Nanobody design against an Oceanobacter HI1506-related protein

A glutamate in a loop of the target offers a binder both a charged side chain and a stretch of backbone to pair with. Beside it, strands and a short helix form a hydrophobic patch. The target is an HI1506-related protein from an unclassified Oceanobacter, possibly a single domain of it, and the binder is a 122-residue nanobody.

Target sequence: MATATAKTPAKTPVKATDVQALMISTTKTVKSFRRAGLSFTQTPTLVPLTDLAEDQIKALKAEPMLIVHEVTELDDDAKAAIQSGAGE

Starting nanobody: QVQLQESGGGLVQAGGSLRLSCAASGSIGIIFGMGWYRQAPGKEREFVATIYNAGNTRYADSVKGRFTISRDNAKNTVYLQMNSLKPEDTAVYYCAVRLLIGGRITEENRYWGQGTQVTVSS

Co-folded model of the target and the binder:
């Protein structure tokens, strides 16, 4: 893990490719589905990318039973909701 | 593009109950959360309750223990059960939805209903 000590204001290039989370649900005909060690339902759920390895991300995006949306921006309220609900 | 329709407001005596409903329709993206705000005359709009896709909820301290938010995802509808109502609960209650649009969950992707009046008489 490269530990960049970049500090002031911006740091790692957080541009159009800087995905922070995936919003994942099953397709309409699938009530629940397990993939990459995770379980999903038809209700979309945010999964922080910090919880996923590269292989898991690839598997989730390639899975035809899942609908995956990349999330590149979360306001403070949305970040708080993830930490209190999904991150635990 | 998204439309919110509130219902269930009305006049009730203190100590009574009301149940508000809000249905989301139209061309909507993915709903991240739905909730309720209220505004009394001459006051700023204040947060009441929200329920997120994960099912977790948040409540304003002033309503905690008296109000319960719930939802029906199949209908894109959120409900607010209001018990033990007090005169200070009198306000226009607004439904709000927060959407994921273009990879973003931000304040600009929050949409509001037209409001429903709740009046609690003493």
């Amino acid at each position: 893990m490269a530990t960049a000590t970049a500090k002031t204001p911006a740091k790692t290039p957080v541009k159009a490719t800087d995905v922070q989370a995936l919003m994942i649900s099953t397709t309409k005909t699938v009530k629940s589905f397990r993939r990459a060690g995770l379980s999903f339902t038809q209700t979309p759920t945010l999964v922080p990318l910090t919880d996923l390895a590269e292989d898991q991300i690839k598997a989730l995006k390639a899975e035809p039973m899942l609908i995956v949306h990349e999330v590149t921006e979360l306001d403070d309220d949305a970040k708080a909701a993830i930490q209190s609900g999904a991150g635990e | 593009q998204v439309q919110l329709q509130e219902s269930g407001g009305g006049l009730v005596q203190a100590g009574g109950s009301l149940r508000l409903s809000c249905a989301a329709s139209g061309s909507i993206g993915i709903i991240f959360g739905m909730g309720w705000y209220r505004q009394a005359p001459g006051k700023e709009r204040e947060f009441v309750a929200t329920i997120y896709n994960a099912g977790n909820t948040r409540y304003a301290d002033s309503v905690k223990g008296r109000f319960t938010i719930s939802r029906d995802n199949a209908k894109n509808t959120v409900y607010l059960q209001m018990n033990s109502l007090k005169p200070e609960d009198t306000a226009v209650y607004y439904c709000a939805v927060r959407l994921l649009i273009g990879g973003r969950i931000t304040e600009e992707n929050r949409y509001w209903g037209q409001g429903t009046q709740v009046t609690v008489s003493s």

Nothing here is measured in a lab: the structures and the effect of every swap are computed. Numbering runs sequentially along each chain rather than by an antibody scheme.

At the start, the nanobody's CDR3 runs along the target's Thr72 to Asp75, including that glutamate, Glu73. CDR1 lies on the hydrophobic patch, and CDR2 reaches the helix and the loop around target Pro44. Each round applies one or two swaps to the nanobody and is compared with the running best.

Round 1 tries Ile105His in CDR3, which is predicted to diminish binding sharply. The isoleucine rests against target Leu74 and Ala78 while its backbone hydrogen-bonds to Glu73 and Asp75. The variant cannot be placed reliably, so its contacts are unknown, but a polar ring is probably a poor match for this nonpolar spot.

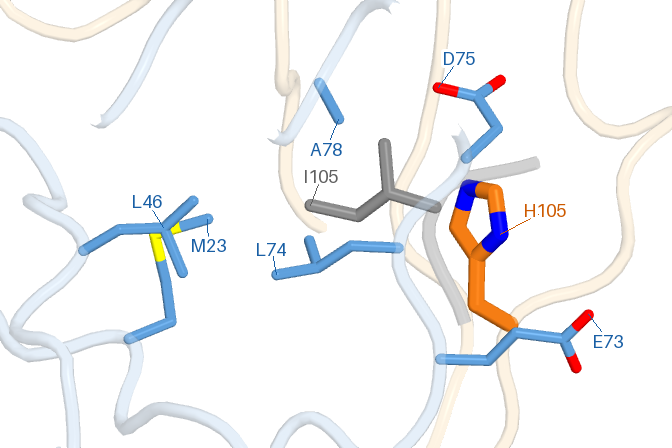
Ile105His, overlaid on the earlier pose near target Leu74 and Ala78, with the old side chain gray, the new one orange and target residues blue. In every panel, a dashed line is a polar contact in that particular model; the text follows the consensus of the predictions, so the two can differ.

Round 2 pairs Arg58Lys in CDR2 with Arg98Gln in CDR3 and is predicted to boost binding. Arg58 formed a salt bridge with target Asp77, and Arg98 with Asp75 and Asp77. Lys58 has no lasting contact and Gln98 only grazes Asp75, so the contacts do not explain the gain. These bridges may be worth little once the cost of shedding water is paid. Both swaps enter the running best.

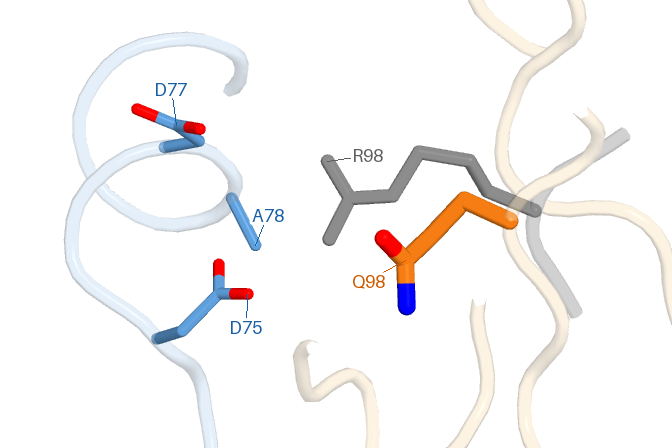
Arg98Gln beside target Asp75, Asp77 and Ala78.

In round 3, Ile105Val is expected to diminish binding. Valine keeps the backbone hydrogen bonds and still meets target Leu74 and Ala78, but loses Leu46 and Val71, which isoleucine reaches in the running best. One carbon fewer seems to leave the pocket underfilled.

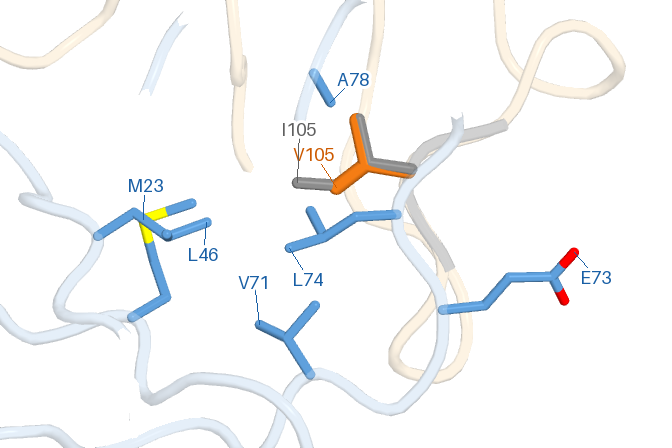
Ile105Val among target Leu46, Val71, Leu74 and Ala78.

Gly29Ser in CDR1 and Glu107Asp in CDR3 make up round 4, and together they are predicted to boost binding. Where glycine had no stable contact, serine sits against target Ile67 and hydrogen-bonds to His69. Asp107, like the glutamate, bonds to target Asp75 through backbone and puts a negative charge near it. The nanobody repositions, bringing its Leu100 onto His69 and drawing its Ile30 off Pro44 and Ile105 off Leu46. The serine is a plausible contributor, but the swaps cannot be separated, and both are kept.

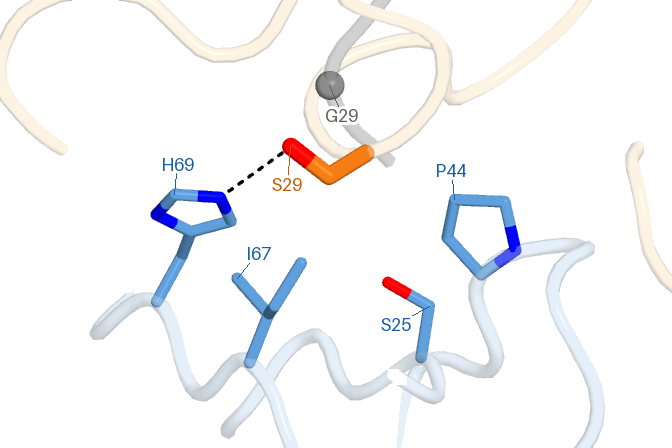
Gly29Ser near target Ile67 and His69, with the old binder overlaid on the new pose.

Round 5 combines Ala54Glu in CDR2 with Asp107Glu, and the prediction is diminished binding. Ala54 only brushed target Gly85, whereas Glu54 lies against Thr45. Glu107 loses the hydrogen bond to target Asp75. The nanobody moves, gaining a salt bridge from its Arg110 to Asp75 but giving up the hold of Ser29 and Leu100 on target His69. Either swap could be responsible.

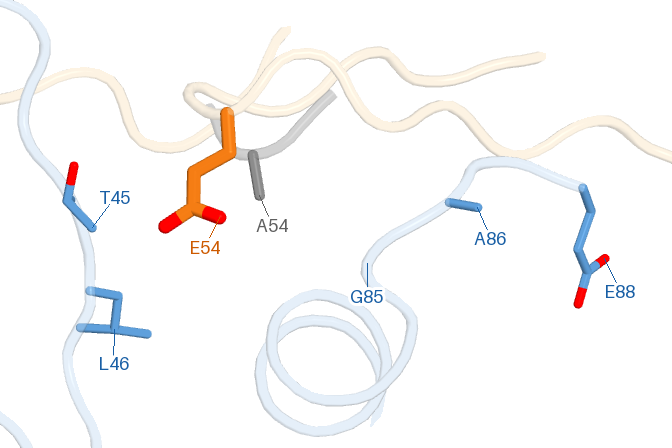
Ala54Glu near target Thr45, Gly85 and Glu88.

Thr106Ser, in round 6, leaves predicted binding essentially unchanged. This CDR3 threonine leans on target Glu73, while serine makes only a glancing contact with Asp75. The nanobody's Phe32 also slips off target Ile82. The threonine's methyl group apparently adds little, and the running best stands.

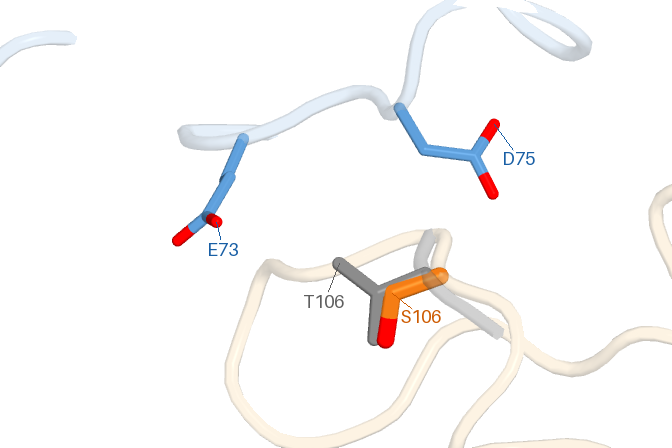
Thr106Ser beside target Glu73 and Asp75.

Round 7 tests Ile105Leu, with no appreciable change in predicted binding. Leucine keeps the backbone bonds and the contacts with target Leu74 and Ala78, and trades Val71 for Leu46. Phe32 of the nanobody again loses Ile82. A side chain of equal size seems to fit about as well in this design, and isoleucine stays.

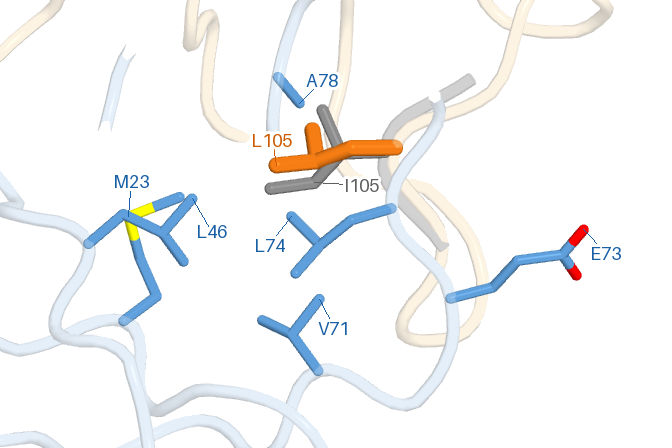
Ile105Leu among target Leu46, Val71, Leu74 and Ala78.

A boost in binding is predicted for round 8's Thr106Met. Threonine touched only target Glu73, and methionine extends across Asp75 as well. Acidic side chains have nonpolar carbons below their charged tips, which a more hydrophobic neighbor can plausibly cover. Met106 joins the running best.

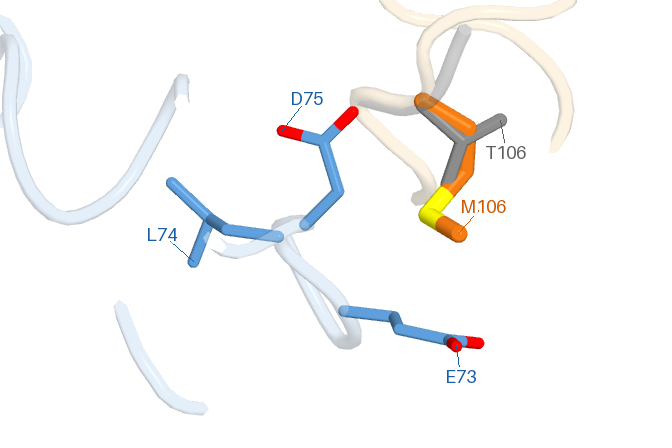
Thr106Met alongside target Glu73, Leu74 and Asp75.

Round 9 brings Asn56Lys in CDR2 and Gly103Tyr in CDR3, a pair predicted to diminish binding. Asn56 hydrogen-bonded to the backbone of target Ala81; lysine bonds to that of Ala80 instead and rests on Ala81. Tyr103 retains glycine's backbone bonds to target Thr72 and Glu73 and adds side-chain contact with Glu70 and Thr72. However, the nanobody settles differently and its Ser29 leaves Ile67 and His69, which may outweigh the added surface.

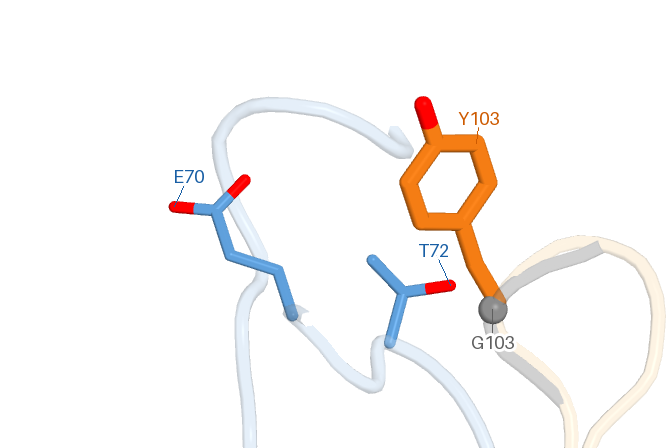
Gly103Tyr next to target Glu70 and Thr72.

In round 10, Tyr52Arg in CDR2 with Arg104His in CDR3 is predicted to diminish binding greatly. Tyr52 covered target Ala81, and Arg104 lay along Glu73 and formed a salt bridge with it. No dependable placement emerges for the variant. Histidine is shorter than arginine and mostly uncharged, while arginine at 52 replaces a flat ring with a charge, so either could be at fault.

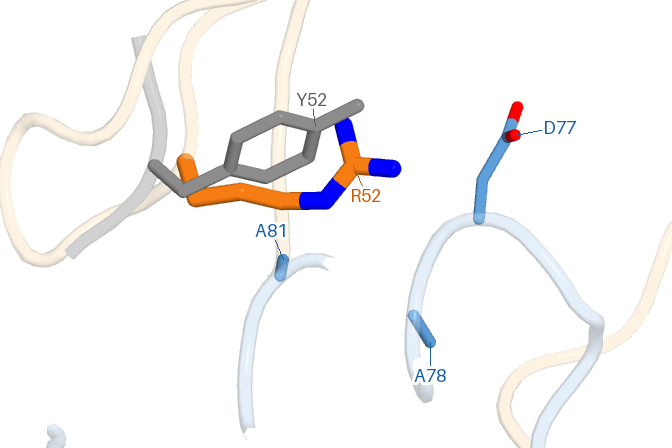
Tyr52Arg near target Asp77, Ala78 and Ala81.

Round 11, Met106Ile, is expected to boost binding. Isoleucine keeps the contact with target Glu73 and drops the one with Asp75, while the nanobody's Asn56 gains contact with Ser84. Reaching Asp75 is evidently unnecessary. Hydrophobic character may be what counts here, with a stiffer, branched side chain perhaps also steadying the loop. Ile106 is carried forward.

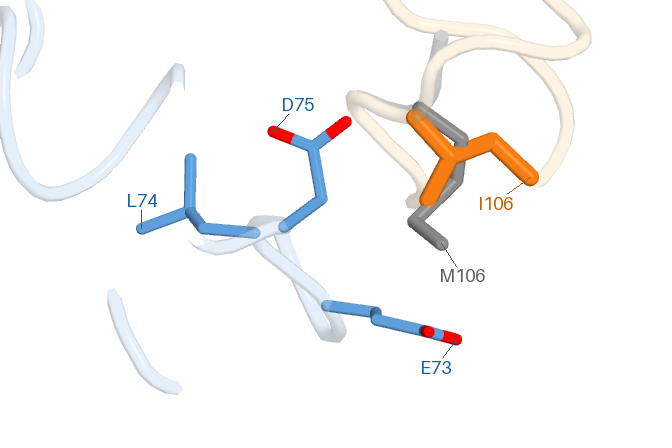
Met106Ile alongside target Glu73, Leu74 and Asp75.

Round 12 joins Phe32Asn in CDR1 to Asp107Glu, and predicted binding is much diminished. The phenylalanine ring filled the space among target Leu46, Ala78, Ala81 and Ile82. Asparagine instead touches Met23 and hydrogen-bonds to the backbone of Ala78. Glu107 keeps its bond to target Asp75 but brings like charges close. The nanobody shifts, and its Ser29 loses Ile67 and His69. Losing the ring is the likelier cause, though this pair does not isolate it.

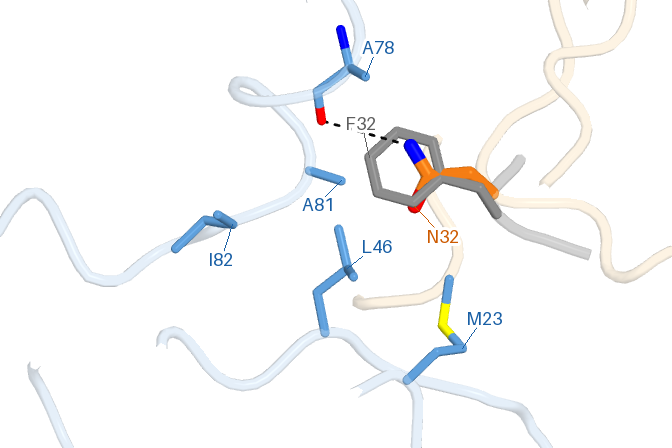
Phe32Asn among target Met23, Leu46, Ala78, Ala81 and Ile82.

Leu100Tyr in CDR3, the swap in round 13, is predicted to diminish binding steeply. Tyrosine meets the same target residues as leucine, Met23, His69 and Val71, and adds a hydrogen bond to the backbone of Glu70. Elsewhere, the nanobody's Lys58 gains a salt bridge to Asp77, but its Ile105 loses Ala78 and its Asn53 no longer lies against Pro44. The larger ring may wedge the surfaces apart, although the contacts hardly account for so large a drop.

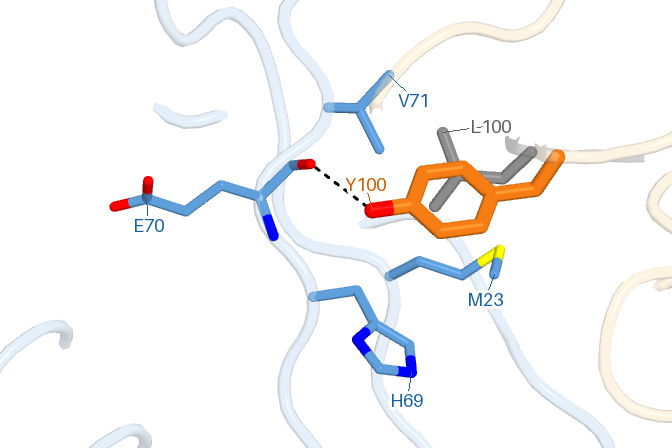
Leu100Tyr against target Met23, His69, Glu70 and Val71.

Round 14 applies Ile105Leu to the running best that now carries Ile106, and it is predicted to diminish binding. Leucine keeps the backbone bonds and target Leu74 and Ala78, but loses Val71 without picking up Leu46 as it did in round 7. The nanobody's Phe32 loses Ile82, and its Lys58 bridges to Asp77. How well leucine fits appears to depend on its neighbors.

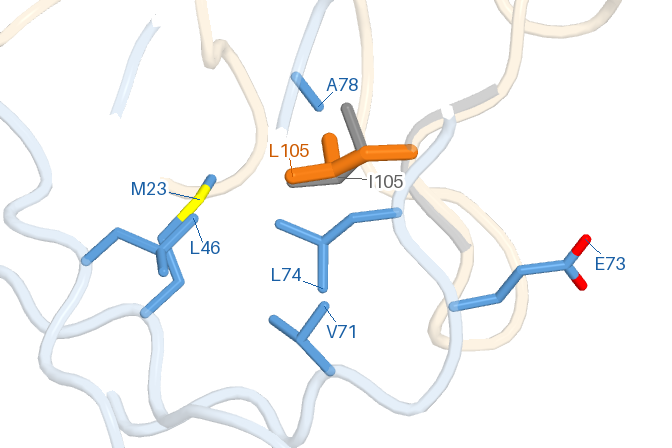
Ile105Leu among target Leu46, Val71, Leu74 and Ala78.

For round 15, Tyr52Gln with Ile105Phe, the prediction is severely diminished binding. The original side chains covered target Ala81 and the pocket of Val71, Leu74 and Ala78, respectively. The variant has no trustworthy modelled position. Phenylalanine may be too bulky for the pocket, or the loss of the tyrosine ring may be what matters.

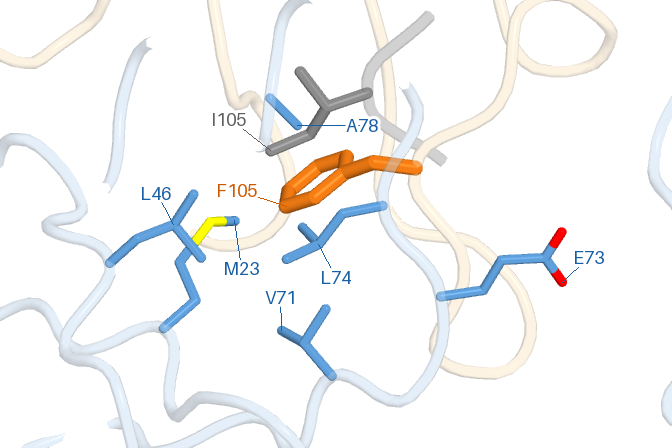
Ile105Phe near target Val71, Leu74 and Ala78.

Round 16 couples Ala54Asn with Ile105Leu and is expected to diminish binding. Ala54 touched target Glu88; asparagine instead hydrogen-bonds to the backbone of Ala81, and the neighboring Asn56 stops lying against Ser84 and Gly85. Leu105 keeps the backbone bonds but exchanges target Leu74 for Leu46, and the Lys58 bridge to target Asp77 reappears. Leucine alone already gave a predicted loss, so the effect of Asn54 is unclear.

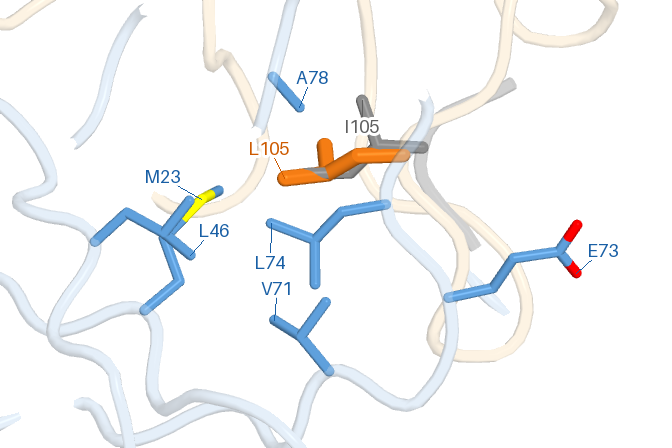
Ile105Leu near target Leu46, Val71, Leu74 and Ala78, with the old binder overlaid on the new pose.

In round 17, Phe32Asn by itself is predicted to diminish binding heavily. The ring's snug fit against target Leu46, Ala78, Ala81 and Ile82 gives way to faint contact with Met23, Leu46, Ala78 and Ala81. The nanobody moves, again pulling Ser29 from target Ile67 and His69. This swap is therefore enough to explain round 12, presumably because a small polar amide cannot fill a hydrophobic hollow.

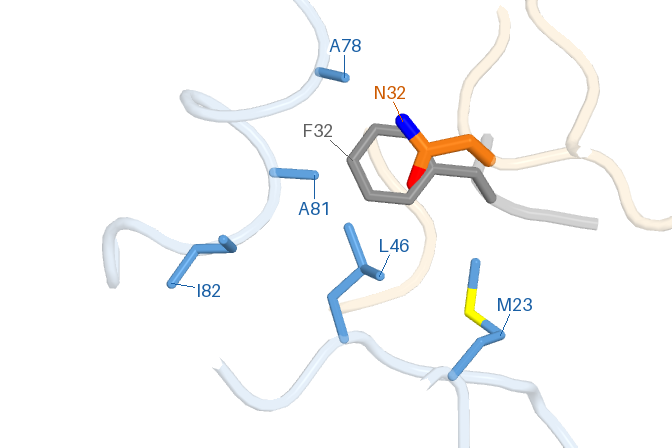
Phe32Asn among target Leu46, Ala78, Ala81 and Ile82.

Round 18 makes Ser29Thr and Ile30Asp in CDR1, which together are predicted to diminish binding strongly. Ser29 contacted target Ile67 and hydrogen-bonded to His69, and Ile30 rested on His69. Both replacements only skim the surface, and the nanobody's Asn56 loses its hydrogen bond to Ser84. A charge beside target Met23 may be costly, or threonine's extra methyl may spoil the bond to His69.

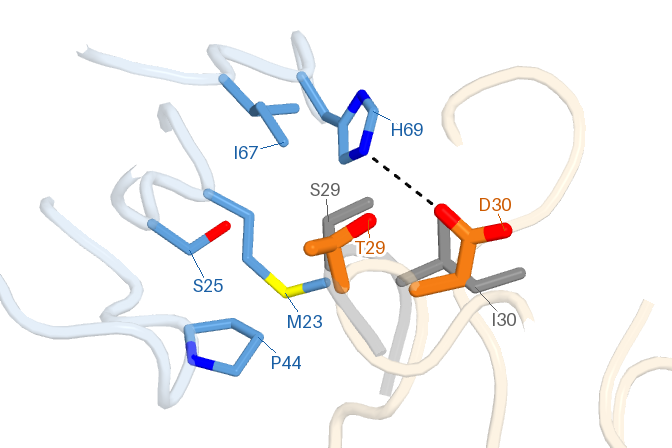
Ser29Thr and Ile30Asp near target Met23, Ile67 and His69.

The overall best is the design from round 11, carrying Gly29Ser, Arg58Lys, Arg98Gln, Thr106Ile and Glu107Asp. Its interface is modelled with confidence, and its predicted binding is far better than that of the start.

Final nanobody: QVQLQESGGGLVQAGGSLRLSCAASGSISIIFGMGWYRQAPGKEREFVATIYNAGNTKYADSVKGRFTISRDNAKNTVYLQMNSLKPEDTAVYYCAVQLLIGGRIIDENRYWGQGTQVTVSS

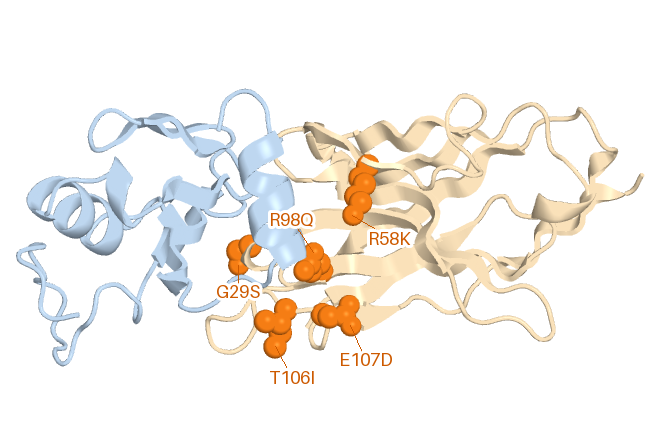
The whole final complex, with the target pale blue, the binder pale orange and the side chains that differ from the start as orange spheres.

Against this target, the predictions favor closely fitted hydrophobic side chains around a CDR3 backbone paired with the target's Thr72, Glu73 and Asp75. The clearest preferences in the nanobody are Phe32 between target Leu46 and the helix, Ile105 against Val71, Leu74 and Ala78, and Leu100 over Met23, His69 and Val71. Position 106 does best with a hydrophobic residue, especially isoleucine, lying on target Glu73.

With less certainty, because they change only in paired swaps, the predictions favor a small hydrogen-bonding Ser29 and a nonpolar Ile30 at target His69, an aromatic Tyr52 over Ala81, a positive Arg104 at Glu73, and Ala54, Asn56, Gly103 and Asp107 as they stand. They disfavor polar residues at 32 and 105, a shorter side chain at 105 and a bulky ring at 100. Salt bridges to target Asp75 and Asp77 appear dispensable, and extra contacts bring no predicted gain in the variants that pull CDR1 away from target Ile67 and His69.